# Mutating a minibinder against a FAS1 domain protein

The target is a FAS1 domain-containing protein from Halieaceae, possibly a single domain of it.

Target sequence: MTLAASAAMAMSLSTGANADSFGDCASANKVTFDGTIVDAAIATPELSTLVDLVVAAGLADTLATTEGITVFAPTNDAFGALPAPLVDAVVADTDLLTAVLTYHVTEGAPDPRRAFNNIAQRKATLQGQSVYFGRADAKPRVNMAEVSCTAVKTDNGTVWIIDSVLLPAL

Starting binder, 69 residues: QTPKERMVELLFKLLATKVGSDEDFEYISNLFEESQALAKEDPEETAEVVPFFEKQFNNREFMFNFRRQ

Predicted starting complex, target first:
Amino acid sequence: MTLAASAAMAMSLSTGANADSFGDCASANKVTFDGTIVDAAIATPELSTLVDLVVAAGLADTLATTEGITVFAPTNDAFGALPAPLVDAVVADTDLLTAVLTYHVTEGAPDPRRAFNNIAQRKATLQGQSVYFGRADAKPRVNMAEVSCTAVKTDNGTVWIIDSVLLPAL
Amino acid sequence: QTPKERMVELLFKLLATKVGSDEDFEYISNLFEESQALAKEDPEETAEVVPFFEKQFNNREFMFNFRRQ
């Protein structure tokens, strides 16, 4: 029912403001986008840096066609918080760029809002190293990144918006 | 070597470390302590990196403490 533009607005509001409780955040409905993960990212202006990097790394086809994956998508502001020397190093080295980008991708549909059964969950990424799901106050987290209260479901997977770039050991 | 260059060097050492043992965590803790001292001495030269360095150290600490639960 909710369009992709409405989903982006709802997720932005949730990441930019405290929900009254974690329960309120966790009960936000997911929205459906008619297209692939890559199509959804292209349609979301706040993810344009991620799209550019995915294309530069040659990963667009993989992310558009692999079934049953989840992408934790950093916003443009999240990329803007990276120090310039780090950005330069990663962009100049396709292997490093690929490692960073694939660290944002997991198989399946883990839901960061459901990682509260007294033990934070961990999940292996496409890069190989794991991410860790948790919560802080009213918000879900992946590693130390704050996660949107809801996600976009696409034809081949799920997109969650995060407020900082995830980095494995490089 | 400038203070910014040293701070960036410390950051890359942190980012290259996979923390699996108490010794690994001690190593990155020493990197963080040095970065904080450098930030205090030269705040304008290191300002670009300091908040990001702290976030990355906190992330490593979170993962390390998670394993020790």

The binder spans two neighbouring patches. On one, its V8, F12 and L15 (helix 1) and F52 (helix 3) cover a nonpolar surface formed by target L82, P83, P85, L86, A89 and L167. On the other, the later turns of helix 3 lie across target A120, Y132, N143 and M144.

All structures and binding outcomes here are computed, and none comes from an experiment. Each design is compared with the incumbent, the best design so far, which is initially the starting binder. Mutations always refer to the binder.

## 1. L11→R/F62→M

Binder L11 in helix 1 grazes target P83, and F62 in helix 3 rests on target M144. What happens when they become arginine and methionine?

Prediction: Predicted affinity decreases sharply, and the incumbent stays. No reliable bound arrangement emerges. A charge beside the nonpolar patch may be costly, but the two mutations are not separated here.

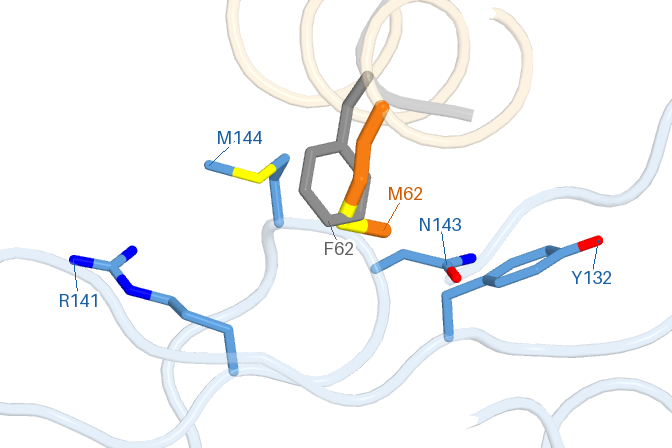
Binder F62→M near target Y132, R141, N143 and M144, with the old side chain gray, the new one orange and target residues blue. Throughout, dashed lines are the polar contacts of just the one model drawn; the text follows the consensus of the predictions, so the two can differ.

## 2. F12→I/N58→Y

Binder F12 lies against target L86 and A89, while N58 in helix 3 only brushes target M144. How do isoleucine and tyrosine fare?

Prediction: This is a far poorer predicted binder and is set aside. Its placement on the target is uncertain. Isoleucine may cover the target helix less well than a flat ring, though the tyrosine could also contribute.

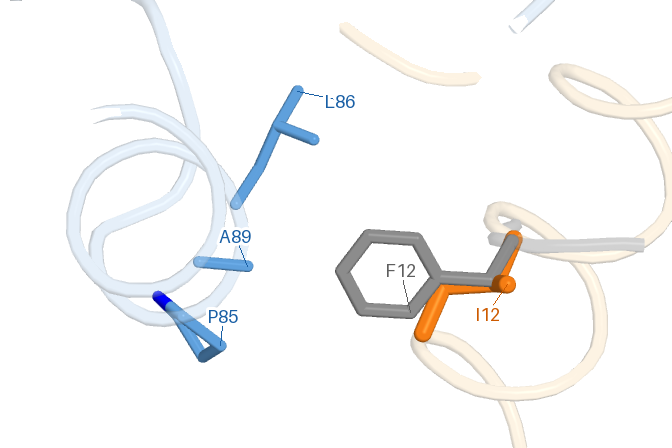
Binder F12→I beside target P85, L86 and A89.

## 3. K18→L

Binder K18, in the loop after helix 1, leans on target A169. Does trading its charge for leucine matter?

Prediction: Predicted affinity is about unchanged, so K18 stays. Leucine keeps the A169 contact. Among other adjustments, binder R67 gains a hydrogen bond to target Y132 and binder F12 leaves target A89. The lysine's charge appears dispensable.

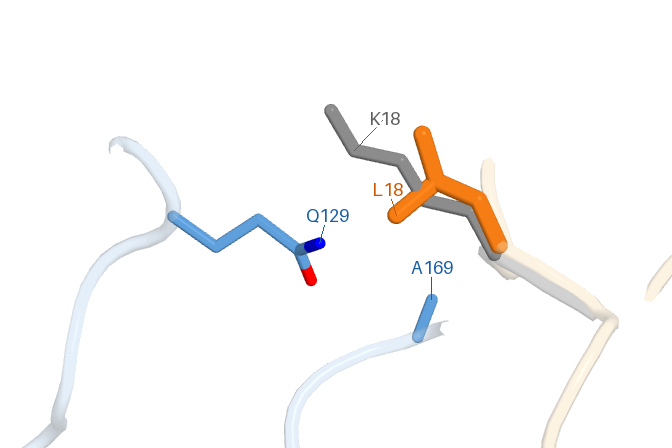
Binder K18→L with target Q129 and A169.

## 4. F62→L/M63→Y

In helix 3, binder F62 contacts target M144, and M63 sits against target Y132 and N143. What follows from shrinking the first and making the second aromatic?

Prediction: The pair is expected to hurt binding and is dropped. L62 only skims target N143 and M144, while Y63 keeps Y132 but loses N143. Binder N59 also stops packing against M144, so looser coverage of this target loop is a plausible cause.

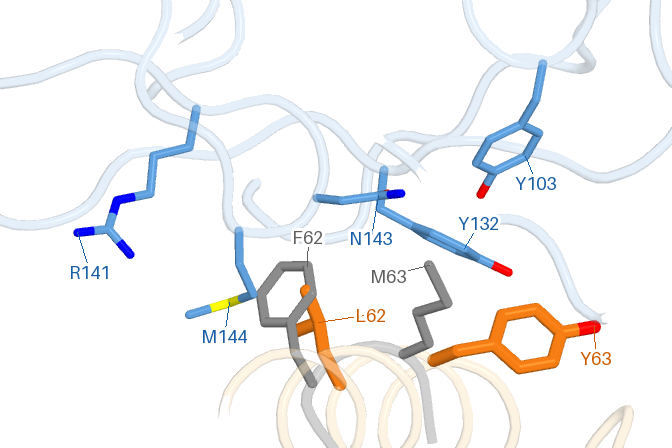
Binder F62→L/M63→Y among target Y103, Y132, R141, N143 and M144.

## 5. L11→F/R60→W

Binder L11 hardly reaches target P83, and R60 in helix 3 sits at the fringe of target L167, P168 and A169. What do aromatic rings do here?

Prediction: The design is expected to be a weaker binder, and the incumbent stands. Yet F11 settles against target P83 and L86, and W60 against P168 and A169. These contacts do not explain the loss, a reminder that added packing need not raise predicted affinity.

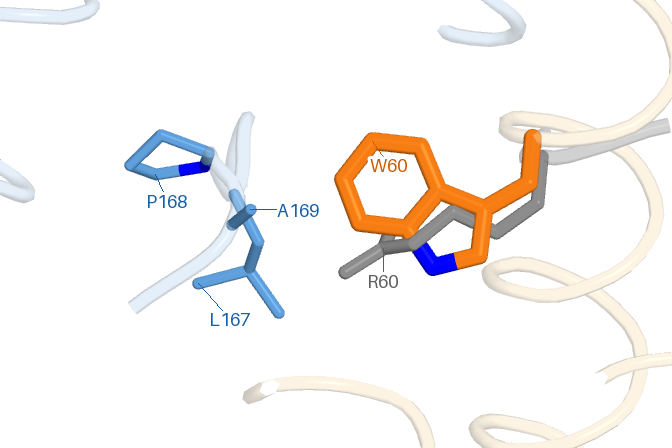
Binder R60→W alongside target L167, P168 and A169.

## 6. E48→L

Binder E48 in helix 3 touches target P83 and hydrogen-bonds to the backbone of target A84. How does leucine compare?

Prediction: Modelled binding is much the same, and E48 is retained. Leucine cannot make the side-chain hydrogen bond, but it lies against target A81 and P83. The nonpolar contact may offset the lost bond.

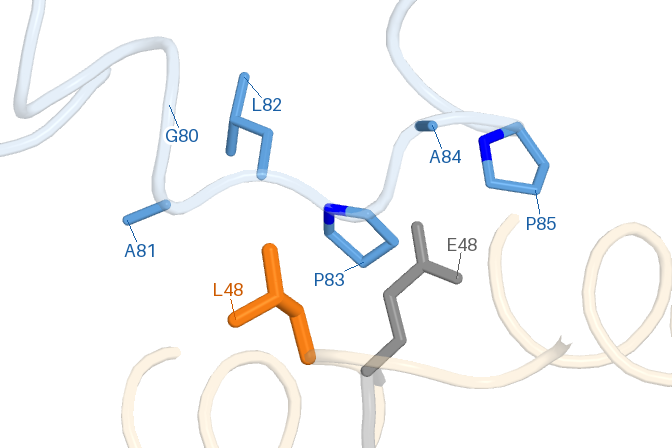
Binder E48→L beside the target stretch from G80 to P85.

## 7. F52→M/R67→P

Binder F52 nestles among target L82, P83, L86 and L167. Near the end of helix 3, R67 grazes target Y132. What is the effect of methionine and proline?

Prediction: Together they are predicted to impair binding, and neither is kept. M52 holds target L82 and P83 but loses L86 and L167, while P67 just brushes target R122. An underfilled pocket could be responsible, as could proline's tendency to disturb a helix.

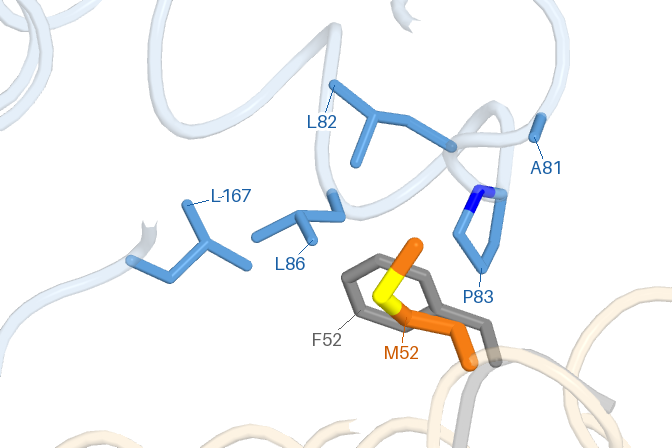
Binder F52→M among target A81, L82, P83, L86 and L167.

## 8. E48→V

Binder E48 meets target P83 and bonds to the A84 backbone. What if valine takes its place?

Prediction: Predicted affinity decreases, so glutamate stays. V48 finds no lasting contact and the binder shifts, losing the packing of its L15 on target L86 and of its N59 and F62 on target M144. Since leucine is tolerated, the missing hydrogen bond alone is an unlikely cause. Valine's shorter reach and poorer fit in helices are better candidates.

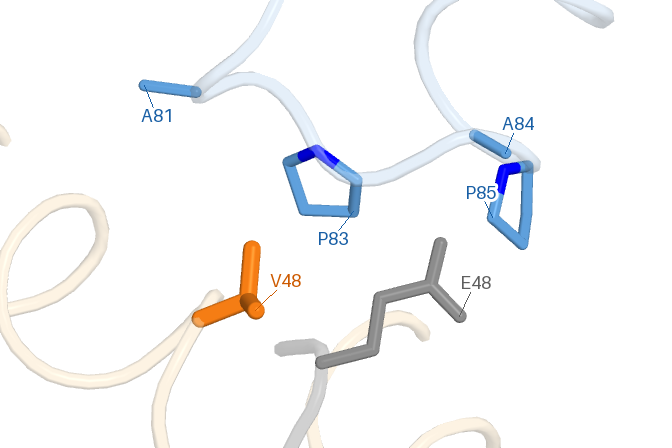
Binder E48→V with target A81, P83, A84 and P85.

## 9. F12→Y

The ring of binder F12 covers target L86 and A89. What does adding a hydroxyl do?

Prediction: The tyrosine design is a poorer predicted binder and is not kept. Its bound position is too uncertain to read contacts from. The hydroxyl may be awkward to accommodate against a nonpolar surface, through either its bulk or its need for a hydrogen-bond partner.

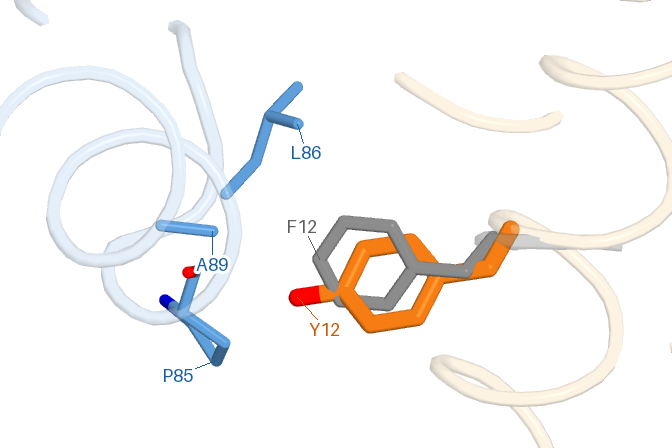
Binder F12→Y beside target P85, L86 and A89.

## 10. L15→F/F52→L

Binder L15 touches target L86 and shares a backbone-to-backbone hydrogen bond with target L170. Binder F52 contacts target L82, P83, L86 and L167. What happens when the two exchange side chains?

Prediction: The exchange is expected to hurt binding greatly, and the incumbent remains. No dependable complex is modelled. The binder's composition is unchanged, which suggests that shape at each position matters as well as hydrophobicity.

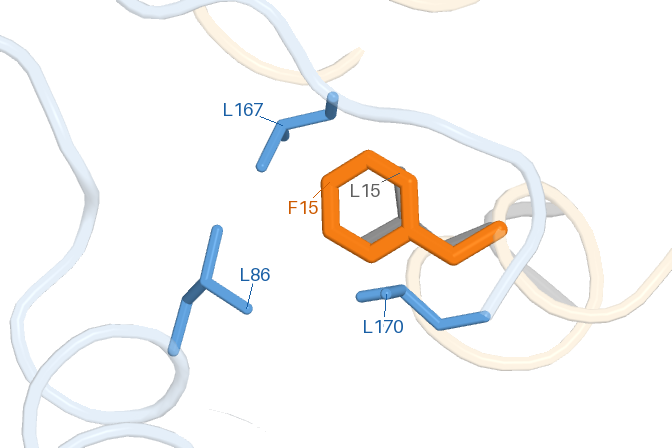
Binder L15→F, with the variant overlaid on the earlier design's pose, near target L86, L167 and L170.

## 11. R67→D

Binder R67 makes only glancing contact with target Y132. What does reversing its charge do?

Prediction: Predicted affinity increases greatly, and this design becomes the incumbent. D67 forms a salt bridge with target R122, and both hydrogen-bonds to and rests against target Y132. Binder F66 also gains contact with R122. The likely reason is that a short acidic side chain complements a positive spot that arginine would tend to repel.

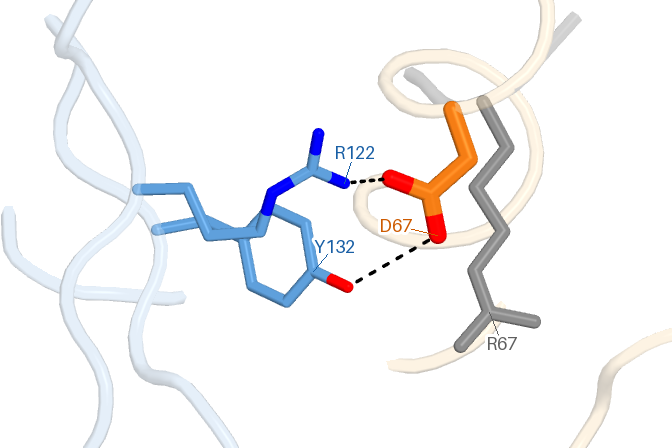
Binder R67→D with target R122 and Y132.

## 12. F62→I

In the new incumbent, binder F62 lies against target Y132 and M144. How does isoleucine compare with the ring?

Prediction: Computed binding holds about level, and F62 stays. I62 contacts only target M144, which binder N58 now also meets. The ring seems optional, hinting that the partner mutations matter in designs 1 and 4, although methionine and leucine need not behave like isoleucine.

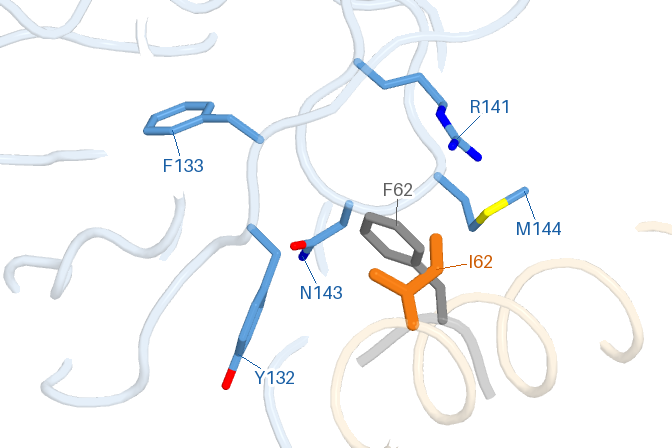
Binder F62→I among target Y132, F133, R141, N143 and M144.

## 13. F52→W/K55→I

Binder F52 occupies the pocket of target L82, P83, L86 and L167. A turn along the helix, K55 lightly touches target M144 and S164. How do tryptophan and isoleucine fare?

Prediction: This is expected to be a much weaker binder and is discarded. W52 hydrogen-bonds to the backbone of target A81 and contacts L82, P83, V165 and L167, but no longer L86. I55 scarcely reaches target M144. The larger ring may sit badly in the pocket, though losing the lysine could also count.

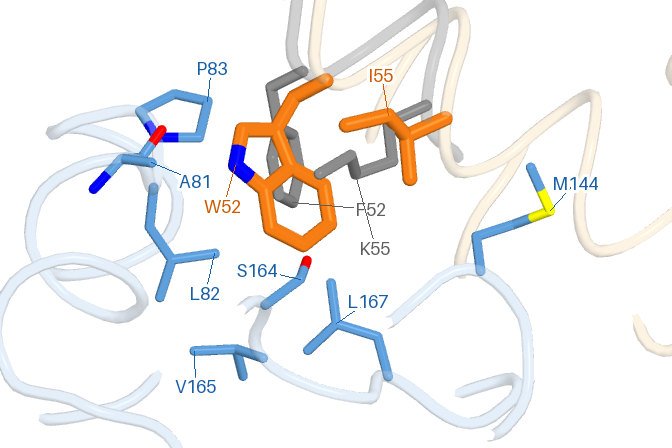
Binder F52→W/K55→I with target A81, L82, P83, M144, S164, V165 and L167.

## 14. K55→Q/N58→G

Binder K55 skims target M144 and S164, and N58 is only just in touch with M144. What comes of glutamine and glycine here?

Prediction: The mutations are predicted to impair binding and are not carried forward. Q55 gains a hydrogen bond to target S164, while G58 remains marginal to M144. The contacts offer no clear explanation, but glycine may destabilize helix 3.

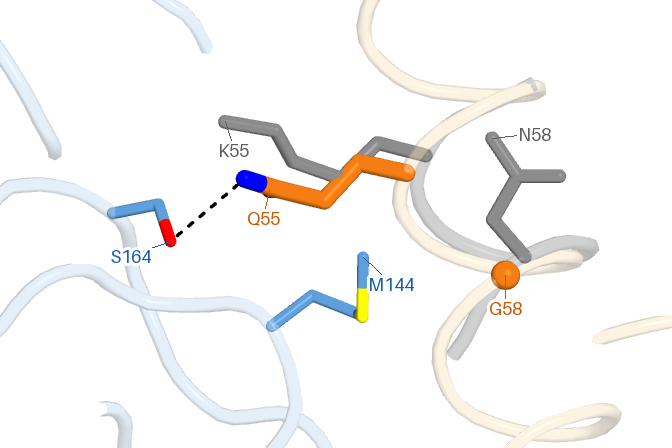
Binder K55→Q/N58→G near target M144 and S164.

## 15. L15→D

Binder L15 rests its side chain on target L86 while its backbone bonds to that of target L170. How does aspartate do in this position?

Prediction: Predicted affinity decreases steeply, so L15 is kept. The binder cannot be placed with confidence. Aspartate has the same backbone groups, so the probable cause is the side chain, which removes nonpolar packing and brings a charge to a greasy surface.

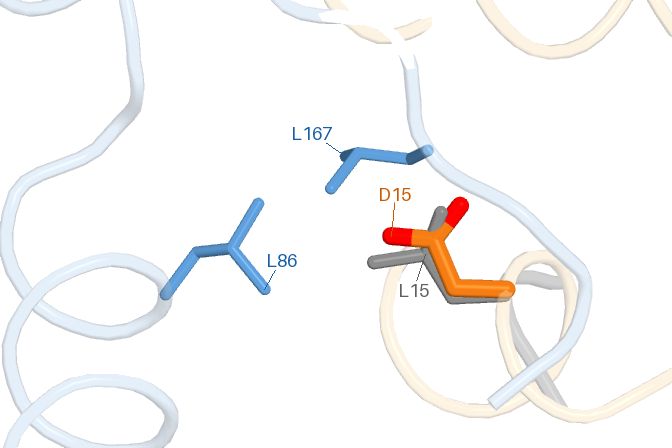
Binder L15→D beside target L86 and L167.

## 16. N58→K/N59→V

In helix 3, binder N58 brushes target M144, and N59 sits against target N143 and M144. What do lysine and valine change?

Prediction: The design is a better predicted binder and takes over as incumbent, with D67 retained. K58 now lies against target M144, V59 keeps the N143 and M144 contacts, and binder R60 gains a hydrogen bond to the backbone of target L167. Valine and lysine's long carbon chain may suit methionine better than asparagines do, but neither mutation can be credited alone.

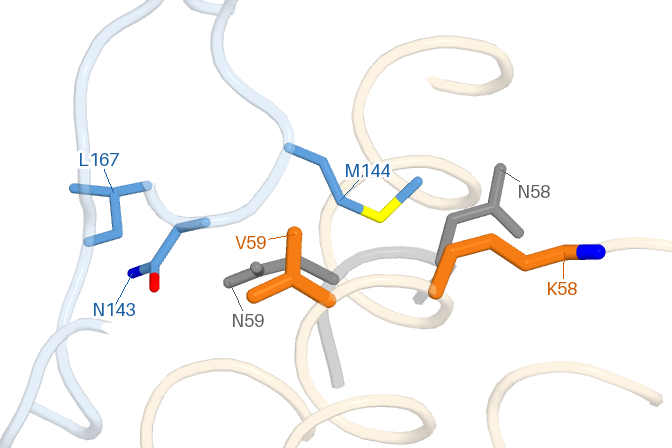
Binder N58→K/N59→V with target N143, M144 and L167.

## 17. D67→I

Binder D67 pairs with the charge of target R122, and it touches and hydrogen-bonds to target Y132. What happens with isoleucine instead?

Prediction: The mutation is expected to hurt binding, and aspartate stays. I67 makes neither polar interaction and only grazes Y132. Binder F62 regains target M144, but binder R60 loses its bond to target L167. This supports the inference that position 67 contributes through its acidic group.

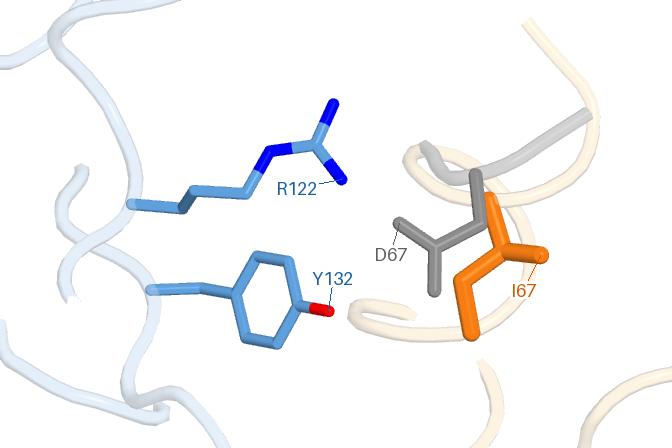
Binder D67→I with target R122 and Y132.

## 18. F52→K/K58→L

Binder F52 is surrounded by target L82, P83, L86 and L167, and K58 leans on target M144. How do lysine and leucine serve in their places?

Prediction: The result is a far poorer predicted binder, leaving the incumbent in place. K52 bonds to the target A81 backbone and touches A81 and P83, giving up the pocket's leucines. L58 has no stable contact, and binder E48, F66 and D67 each lose some contact too. Vacating the nonpolar pocket probably contributes, though its share is not isolated.

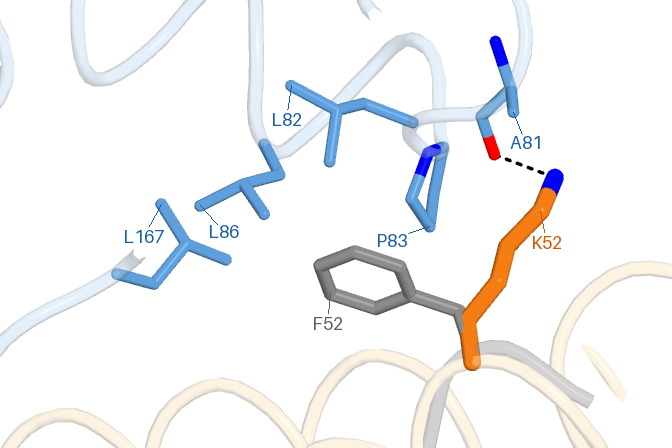
Binder F52→K among target A81, L82, P83, L86 and L167.

## The best design

Design 16 is the best overall, carrying N58→K/N59→V/R67→D. It is a far better predicted binder than the start, and its interface is modelled with confidence.

Final sequence: QTPKERMVELLFKLLATKVGSDEDFEYISNLFEESQALAKEDPEETAEVVPFFEKQFKVREFMFNFDRQ

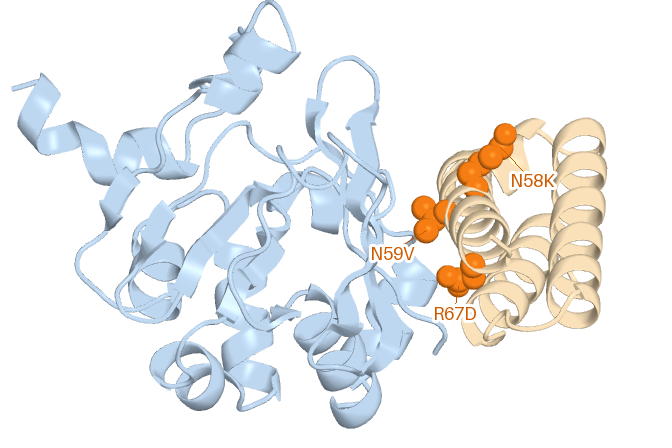
The whole final complex, with the target pale blue, the binder pale orange and the side chains that differ from the start as orange spheres.

## What this target wants from a binder

On the nonpolar patch around target L86, the predictions favor well-fitted hydrophobic side chains: binder F12, L15 and F52. Tyrosine at 12 and aspartate at 15 each lower predicted affinity on their own. Every replacement of F52 also fares worse, although each comes with a second mutation. At the patch's edge, binder position 48 accepts glutamate or leucine, while valine is disfavored.

On the other patch, the clearest preference is for aspartate at binder position 67, facing target R122 and Y132. Binder K58 and V59 are favored as a pair against target N143 and M144. Binder M63 and F66 cover target Y132 but are never varied alone. There is some freedom at binder position 62, which tolerates isoleucine, and at loop position 18, which tolerates leucine.

The predictions argue against putting charge into the nonpolar patch, resizing the side chains that fill it, or placing arginine or isoleucine opposite target R122. Glycine and proline in helix 3, and added aromatic bulk at the margins, also warrant caution, though that evidence comes only from paired mutations.